Nanobody Replacements Against a Gamma-Butyrobetaine Hydroxylase-Like Domain, Step by Step

The target is the gamma-butyrobetaine hydroxylase-like N-terminal domain-containing protein, and the binder is a nanobody. Residues are numbered sequentially along each chain as shown.

Target sequence: MTTSTPNVTDLKLKRKSRILEISFDNGEQYQLTCEMLRVYSPSAEVHGHGNPKLVTHKKNVNITRIEPVGNYAVKIVFDDGHDTGLFSWQVLYDLATHQVELWEKYLARLRAEKASREPLIAMNIKYN

Starting nanobody, the first current lead: EVQLVESGGGLVQAGGSLRLSCVASGITSPGFLMAWYRQPPGNERDWVATINGRSTTYADSVKGRFTVSRDNAKNTLYLQMNSLEPEDTATYYCWDLKENIWGQGTLVTVSS

This is the structural model for those sequences.
Amino acid sequence: MTTSTPNVTDLKLKRKSRILEISFDNGEQYQLTCEMLRVYSPSAEVHGHGNPKLVTHKKNVNITRIEPVGNYAVKIVFDDGHDTGLFSWQVLYDLATHQVELWEKYLARLRAEKASREPLIAMNIKYN
Amino acid sequence: EVQLVESGGGLVQAGGSLRLSCVASGITSPGFLMAWYRQPPGNERDWVATINGRSTTYADSVKGRFTVSRDNAKNTLYLQMNSLEPEDTATYYCWDLKENIWGQGTLVTVSS
């Protein structure tokens, strides 16, 4: 197997459905949910200090901004304030081609840790 | 409401072919990630094939024999199964990642 990571040629954010559509120069095209991208974001926050953190409560997360980084990656900014993930073409391709497997592992880890994808409910305290 | 309904299963001789259909209702934005799974009698549900955008991936056991496709105008996912073997006997399910929903399944029996 003598393949290199294909380069991204097009990114299309579908905000209403929370989908990032990614086209590669090998002719392949994939859709990734914003939640998938957030949960598997390649940042120190997600990976911790060598122990991957379980990202929770991101079912409805959306992307607010995508910023090019050189010609090999993008920074993806999410509406929960997470902006430290640098998604190289290799990271994007690995997520896209293994999305089903990775998603099943995430759901299994949520069950094992009794955690939730549901958004956190904000509590407002008012004083009279 | 999003619903998935599989059809096209049945009894077929080894070496034969079948085409399964999965009709999705309530989905207005085709192009999501969808997959076929199968559950052999007495076993766990196994991944078979995925369609994501215009790209497809397959389990090693079905590569070259099965083809997943979809018709977005009909909101229908297809699984073309060729060169069927007795070990392909299973209930086949379609699955939509975005909605995290499953169909009720369609039984495929491959006799030797």

Nobody has made or tested any binder described here; the structures are computed, and every statement about binding is a prediction.

Step 1
Problem: True or false: the nanobody with Gly31 to Ser, in CDR1, is predicted to bind the target less tightly than the current lead does.
Solution: False; predicted binding is roughly equal, and the current lead stays. The binder's Gly31 only grazes the target's Gln31, and Ser31 makes no lasting contact at all. Elsewhere, the binder's Leu97 gains a contact with target Val100. Little seems to depend on this small side chain, which may be why the change is neutral.

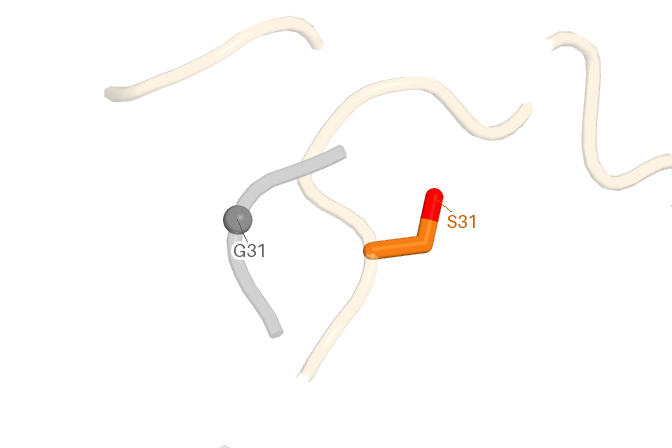
Gly31 to Ser in close-up, with the old side chain in gray and the new one in orange; no target residue, which would be blue, is close enough to be drawn. In every panel, a dashed line is a polar contact in that particular model; the description keeps to bonds found in a majority of the models.

Step 2
Problem: How should the variant with Leu33 to Tyr in CDR1, plus Thr50 to Asn and Gly53 to Ser in CDR2, be ranked against the current lead in predicted binding?
Solution: Below the current lead, which is kept. In the lead, Leu33 rests against target Gln99 and Val100, Thr50 touches Val100, and Gly53 skims Gln29 and Gln31. The model cannot place the variant reliably, so its new contacts are unknown. Putting more polar groups beside Val100 may be unfavorable, but the three replacements cannot be separated.

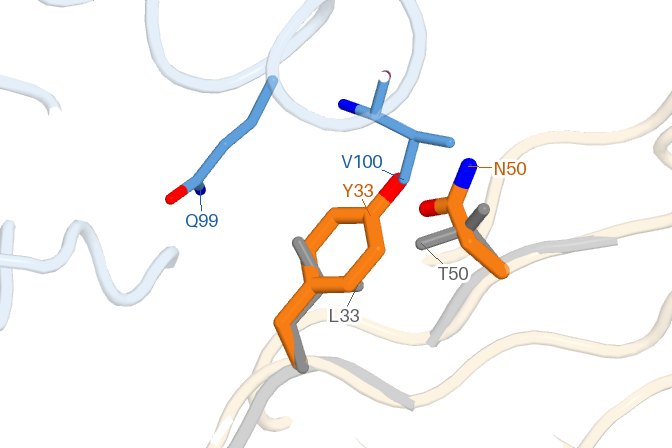
Leu33 to Tyr and Thr50 to Asn, laid onto the earlier design's pose, with target Gln99 and Val100.

Step 3
Problem: There is budget only for variants that improve predicted binding. Does Ser55 to Ile, in CDR2, qualify?
Solution: It doesn't; predicted binding goes down, and the current lead stays. The side chain of Ser55 hydrogen-bonds to the backbone of target Gln29 and also touches Tyr30. No dependable pose emerges with Ile55. A likely reason is that isoleucine's side chain is purely hydrophobic and cannot replace serine's hydrogen bond.

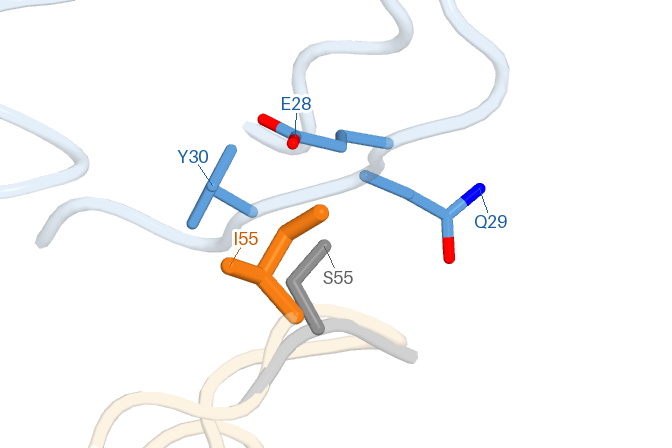
Ser55 to Ile, laid onto the earlier design's pose, with target Glu28, Gln29 and Tyr30.

Step 4
Problem: True or false: with Arg54 to Gln, in CDR2, the nanobody is predicted to bind less tightly than the current lead.
Solution: True; it is predicted to bind less tightly, so the lead is unchanged. Arg54 lies along target Gln29 and shares a backbone-to-backbone hydrogen bond with it. The contacts of Gln54 cannot be read with confidence. Glutamine is shorter and uncharged, which may leave it a poorer partner for this strand.

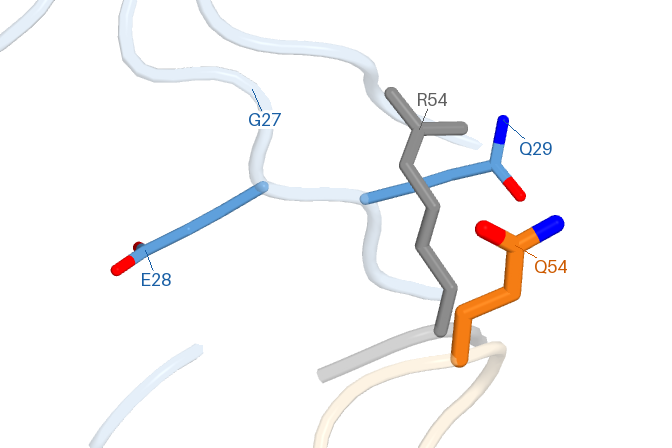
Arg54 to Gln beside target Gly27, Glu28 and Gln29.

Step 5
Problem: How does Asn52 to Lys, in CDR2, rank against the current lead in predicted binding?
Solution: Far below it, and the lead is retained. Asn52 sits against target Tyr30 and Gln31, and its side chain hydrogen-bonds to the backbone of Gln31. The model gives no trustworthy position for Lys52. The long, positively charged lysine probably fits poorly where a compact, neutral amide sat.

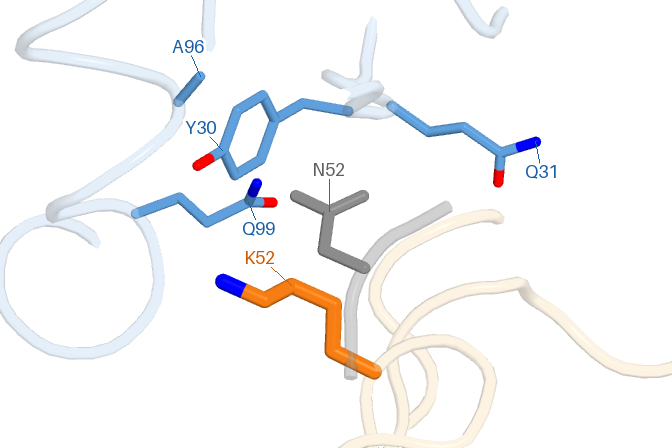
Asn52 to Lys near target Tyr30, Gln31, Ala96 and Gln99.

Step 6
Problem: Only variants with better predicted binding can be funded. Does Arg54 to Pro qualify?
Solution: It doesn't; predicted binding falls sharply, and the lead carries on as before. The position is the one from step 4, where Arg54 contacts target Gln29 through both its backbone and its side chain. The interface with Pro54 is not resolved reliably. Proline has neither arginine's length nor its charge, a plausible part of the loss.

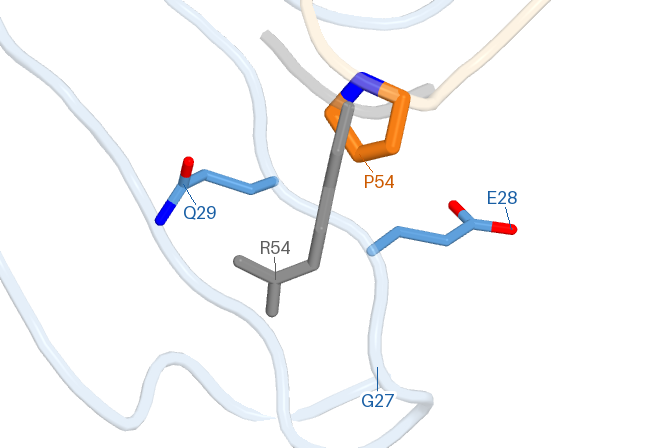
Arg54 to Pro beside target Gly27, Glu28 and Gln29.

Step 7
Problem: True or false: Asn52 to Tyr is predicted to give weaker binding than the current lead.
Solution: True; binding is predicted to be much weaker, and the lead stays. Asn52 supplies the same contacts as in step 5: Tyr30, Gln31 and a hydrogen bond to the backbone of Gln31. With Tyr52 the model again reaches no firm placement. Tyrosine is far larger than asparagine, so crowding is a reasonable suspicion.

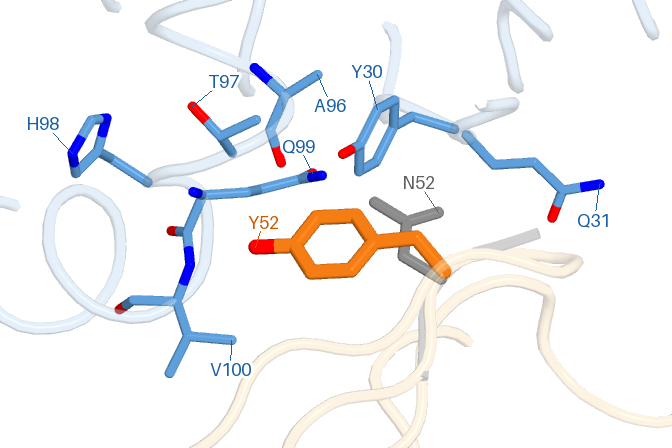
Asn52 to Tyr, laid onto the earlier design's pose, with target Tyr30, Gln31, Ala96, Thr97, His98, Gln99 and Val100.

Step 8
Problem: Where does the pair Phe32 to Tyr, in CDR1, and Asn52 to Val, in CDR2, rank against the current lead in predicted binding?
Solution: Far below, so the lead is kept. Phe32 rests on target Ile19, while Asn52 holds its place against Tyr30 and Gln31. Neither new side chain has a reliable position. Valine cannot make asparagine's side-chain hydrogen bond, which may contribute, but the pair does not show how much Tyr32 matters.

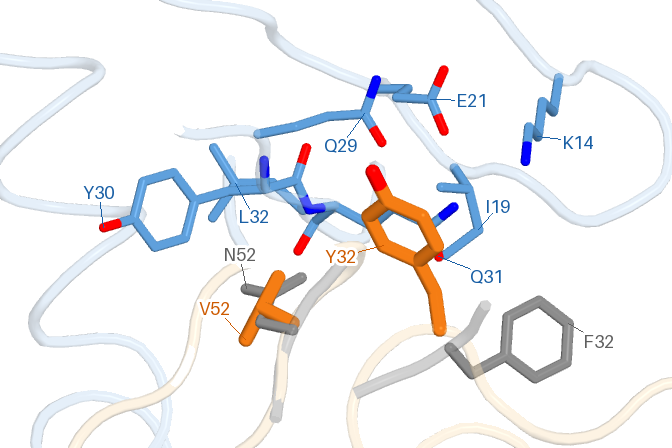
Asn52 to Val and Phe32 to Tyr, laid onto the earlier design's pose, with target Lys14, Ile19, Glu21, Gln29, Tyr30, Gln31 and Leu32.

Step 9
Problem: The budget covers only improvements in predicted binding. Does the combination of Leu33 to Gly in CDR1, Asn52 to Lys in CDR2 and Leu97 to Ile in CDR3 qualify?
Solution: It doesn't; binding is predicted to drop, and the lead remains. At stake are Leu33 against target Gln99 and Val100, Asn52 on Tyr30 and Gln31, and Leu97 against Trp103. The replacements' own contacts stay uncertain. Glycine removes a hydrophobic side chain, and Lys52 alone already scored poorly in step 5, but the shares cannot be divided.

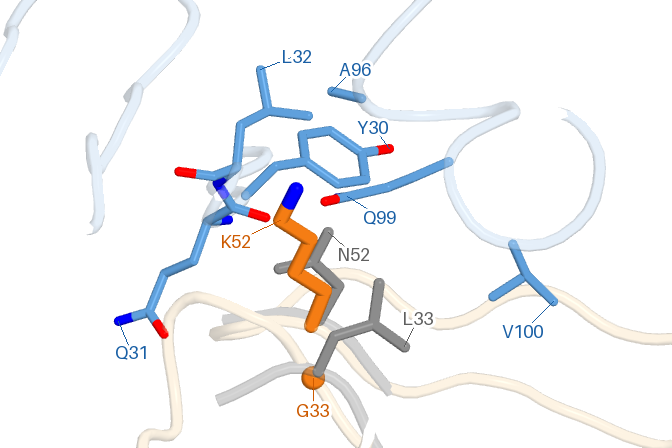
Asn52 to Lys and Leu33 to Gly, laid onto the earlier design's pose, with target Tyr30, Gln31, Leu32, Ala96, Gln99 and Val100.

Step 10
Problem: True or false: the variant with Gly31 to Gln and Leu33 to Met in CDR1, plus Lys98 to Arg in CDR3, is predicted to bind less tightly than the current lead.
Solution: False; it is predicted to bind more tightly, and it becomes the current lead. The new Gln31 has no lasting contact, and Met33 keeps Leu33's contacts with target Gln99 and Val100. Lys98 hydrogen-bonded to the backbone of Ser17; Arg98 reaches the backbones of both Ser17 and Arg18, touches Thr33, and makes a backbone hydrogen bond to Arg117. It does so despite lying near the like charge of Arg18. Elsewhere, the binder's Leu97 gains contacts with Val100 and Trp103, its Glu99 pairs with Lys59, and its Trp95 loses Val100. Arginine's extra hydrogen-bonding capacity may help, though the three replacements arrive together.

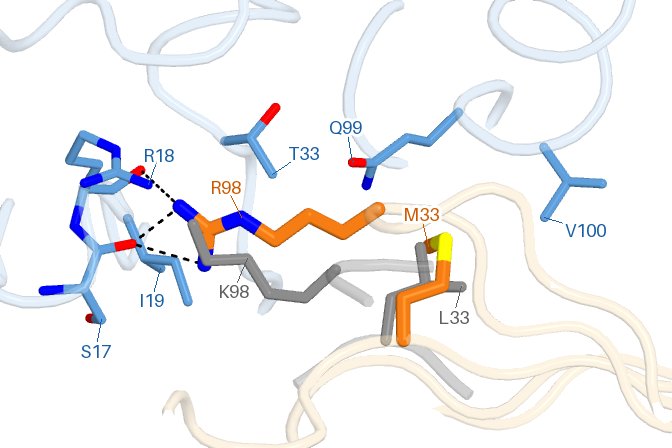
Lys98 to Arg and Leu33 to Met, with target Ser17, Arg18, Ile19, Thr33, Gln99 and Val100.

Step 11
Problem: How should Thr50 to Leu together with Gly53 to Ser, both in CDR2, be ranked against the current lead in predicted binding?
Solution: Far below it; the lead from step 10 stays. Thr50 touches target Val100, and Gly53 only brushes Gln29 and Gln31. The variant's pose is too uncertain to interpret. Leucine is hydrophobic, like Val100, but bulkier than threonine, so size may be the trouble; Ser53 could equally share the blame.

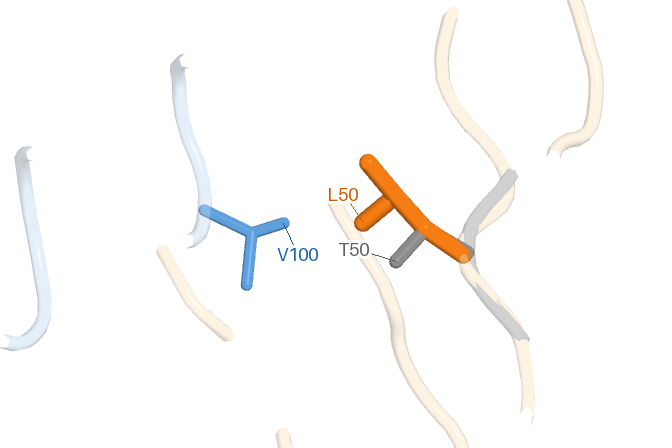
Thr50 to Leu, laid onto the earlier design's pose, with target Val100.

Step 12
Problem: Only a predicted gain in binding earns funding. Does the trio of Phe32 to Leu in CDR1, Thr50 to Val in CDR2 and Leu97 to Tyr in CDR3 qualify?
Solution: It doesn't; predicted binding falls steeply, and the lead is unchanged. In that lead, Phe32 covers target Ile19, Gln31 and Thr33, Thr50 meets Val100, and Leu97 sits among Gln99, Val100 and Trp103. The variant has no reliable pose. Losing Phe32's aromatic ring may hurt, but no single replacement can be held responsible.

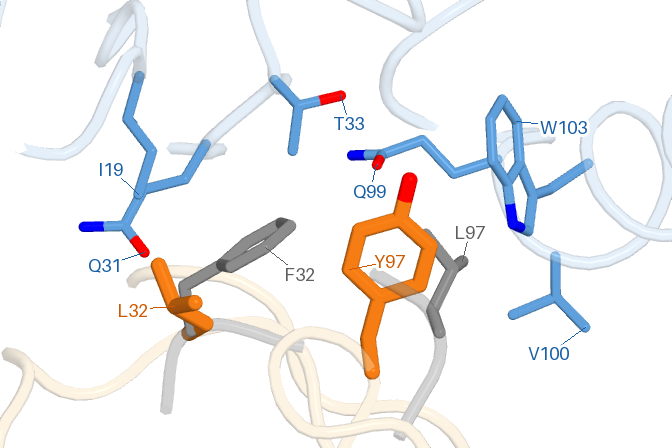
Leu97 to Tyr and Phe32 to Leu, with target Ile19, Gln31, Thr33, Gln99, Val100 and Trp103.

Step 13
Problem: True or false: with Arg98 to Ser and Asn100 to His, both in CDR3, the nanobody is predicted to bind less tightly than the current lead.
Solution: True; binding is predicted to be much weaker, so the lead stays. Arg98 holds the backbones of target Ser17 and Arg18 and touches Thr33, while Asn100 leans on Leu107. What replaces these contacts is unclear. Serine is too short to match arginine's reach, a likely factor, although His100 changes at the same time.

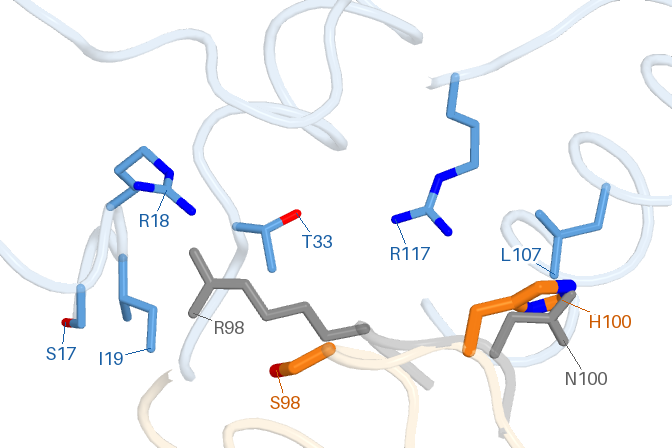
Arg98 to Ser and Asn100 to His, laid onto the earlier design's pose, with target Ser17, Arg18, Ile19, Thr33, Leu107 and Arg117.

Step 14
Problem: How does Met33 to Leu, in CDR1, rank against the current lead in predicted binding?
Solution: Above it, so this variant becomes the current lead. The replacement restores the starting residue at 33 while keeping Gln31 and Arg98. Met33 rested on target Gln99 and Val100; Leu33 makes only light contact with Ile19, Gln31, Thr33 and Gln99. Meanwhile, the binder's Trp95 regains Val100 and its Arg98 now touches Ile19. The direct contacts do not explain the gain; those at the neighboring side chains may.

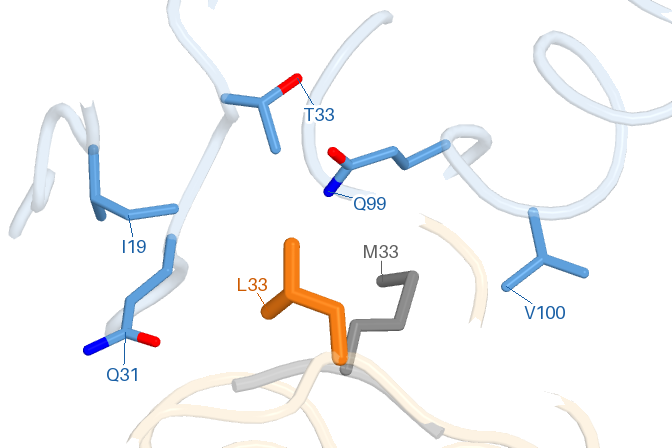
Met33 to Leu, with target Ile19, Gln31, Thr33, Gln99 and Val100.

Step 15
Problem: The budget is still only for better predicted binders. Does Leu97 to Phe with Glu99 to Ser, both in CDR3, qualify?
Solution: It qualifies; predicted binding goes up, and the variant becomes the current lead. Phe97 keeps Leu97's contacts with target Gln99, Val100 and Trp103 but loses the backbone hydrogen bond to Trp103. Glu99 was only marginally near Lys59, and Ser99 has no steady contact. The binder's Tyr37 also lets go of Glu104, and its Thr50 of Val100. With contacts lost overall, the gain is not obvious; an aromatic ring beside Trp103 may help, but the two replacements are not separated.

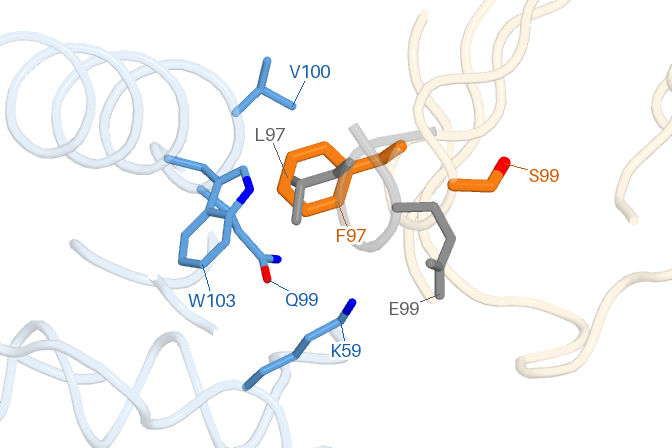
Leu97 to Phe and Glu99 to Ser, with target Lys59, Gln99, Val100 and Trp103.

Step 16
Problem: True or false: the variant with Phe32 to Ser in CDR1, Asn52 to Ser in CDR2 and Phe97 to Val in CDR3 is predicted to bind less tightly than the current lead.
Solution: True; binding is predicted to be much weaker, and the lead stays. Phe32 covers target Ile19, Gln31, Thr33 and Gln99, whereas Ser32 offers a hydrogen bond to Gln31. Ser52 still bonds to the backbone of Gln31 and adds Gln99, and Val97 keeps Val100 and Trp103 but not Gln99. The whole pose shifts, bringing the binder's Ala35 and Tyr37 onto Val100. Two aromatic rings are gone, and those new contacts apparently do not make up for them.

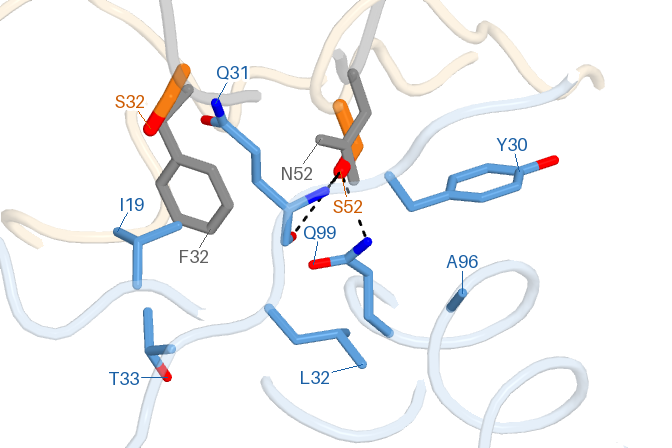
Asn52 to Ser and Phe32 to Ser, with target Ile19, Tyr30, Gln31, Leu32, Thr33, Ala96 and Gln99.

Step 17
Problem: How should Arg54 to His, in CDR2, be ranked against the current lead in predicted binding?
Solution: Far below it, leaving the lead in place. Arg54 now also hydrogen-bonds to the backbone of target Gly27. His54 keeps the backbone pairing with Gln29 and adds a side-chain hydrogen bond there, but loses Gly27. The binder's Arg98 also moves away from the like charge of Arg18, with no visible benefit. Histidine's shorter reach probably matters, though the size of the drop exceeds what these contacts explain.

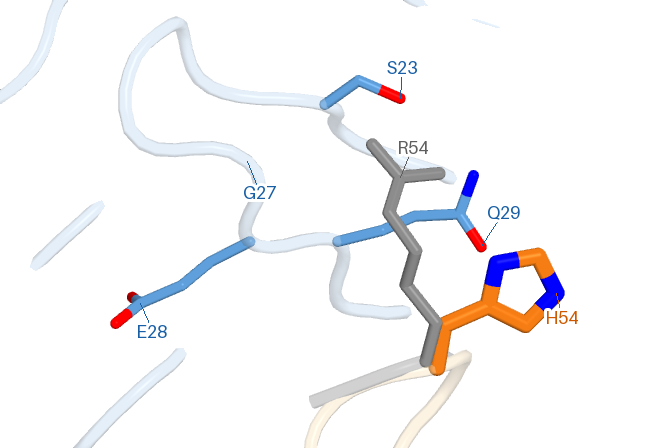
Arg54 to His, with target Ser23, Gly27, Glu28 and Gln29.

Step 18
Problem: Funding goes only to predicted improvements. Does Asn52 to Ser with Gly53 to Ser, both in CDR2, qualify?
Solution: It doesn't; predicted binding drops heavily, and the lead is kept. Asn52's contacts with target Tyr30 and Gln31 disappear, leaving Ser52 just within reach of Thr97. Ser53 gains hydrogen bonds to Glu28 and Tyr93, but in a different overall pose. Serine is shorter than asparagine and may hold this spot less well; the pair leaves the cause open.

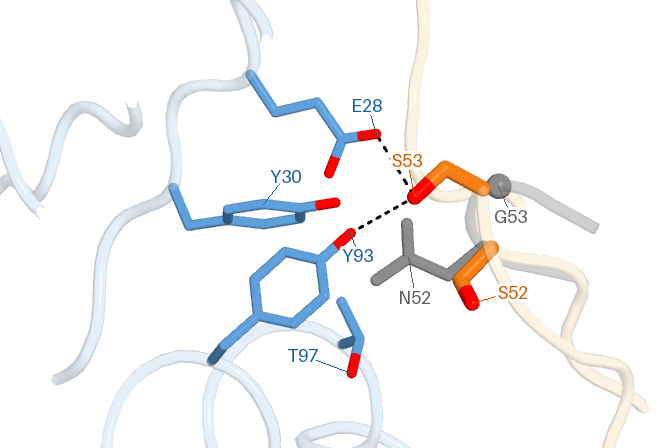
Asn52 to Ser and Gly53 to Ser, with the old binder laid onto the new pose and target Glu28, Tyr30, Tyr93 and Thr97.

Step 19
Problem: True or false: Gly53 to Val with Ser55 to Gly, both in CDR2, is predicted to bind less tightly than the current lead.
Solution: True; predicted binding is much weaker, and the lead stays. Gly53 merely skims target Gln29, but Ser55 bonds to Gln29 through both backbone and side chain and touches Tyr30. The variant's own contacts cannot be read. Glycine has no side chain to supply serine's hydrogen bond, a probable cost, while Val53 adds bulk of unknown effect.

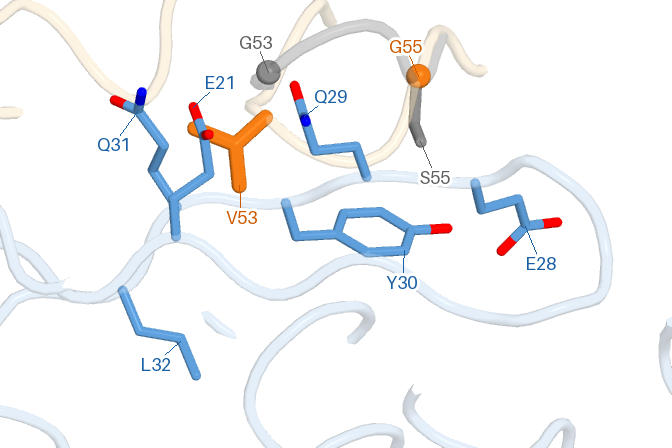
Gly53 to Val and Ser55 to Gly, laid onto the earlier design's pose, with target Glu21, Glu28, Gln29, Tyr30, Gln31 and Leu32.

The best design overall is the lead from step 15. It differs from the start by Gln31, Phe97, Arg98 and Ser99, and its predicted improvement over the start is large.

Final nanobody: EVQLVESGGGLVQAGGSLRLSCVASGITSPQFLMAWYRQPPGNERDWVATINGRSTTYADSVKGRFTVSRDNAKNTLYLQMNSLEPEDTATYYCWDFRSNIWGQGTLVTVSS

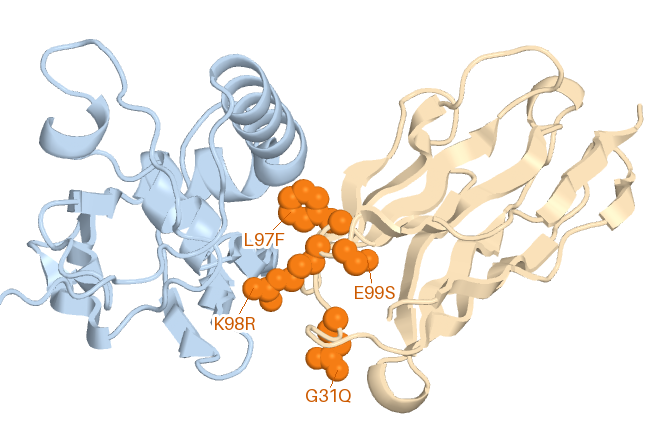
The whole final complex, with the target in pale blue, the binder in pale orange, and the side chains that differ from the start as orange spheres.

What does this target want from a binder? The predictions favor a CDR2 that stays close to the target's strand at Gly27 to Gln31. Arg54 is the clearest case: Gln, Pro and His each lower predicted binding on their own, so a long, charged side chain looks best there. Asn52 is similar, with Lys and Tyr each failing alone, which favors a compact amide. At 55, a small side chain that can hydrogen-bond is favored; Ile fails alone, and Gly fails alongside Val53.

Around target Ile19, Val100 and Trp103, the predictions favor hydrophobic and aromatic groups. Phe32 is worth keeping, although it was only ever replaced in combinations. Leu33 outranks Met in a direct comparison. Phe97 arrives in a better variant and Val97 in a worse one, both with other changes. Arg98, which reaches the backbone near Ser17, looks useful on the same mixed evidence. Thr50 and Gly53 are best left alone, since every combination that altered them ranks lower, while position 31 seems tolerant.

The main things to avoid are bulk or charge at 52, a shortened side chain at 54, and loss of the hydrogen-bonding group at 55. New hydrogen bonds are no guarantee either: several variants gain them and are still predicted to bind worse.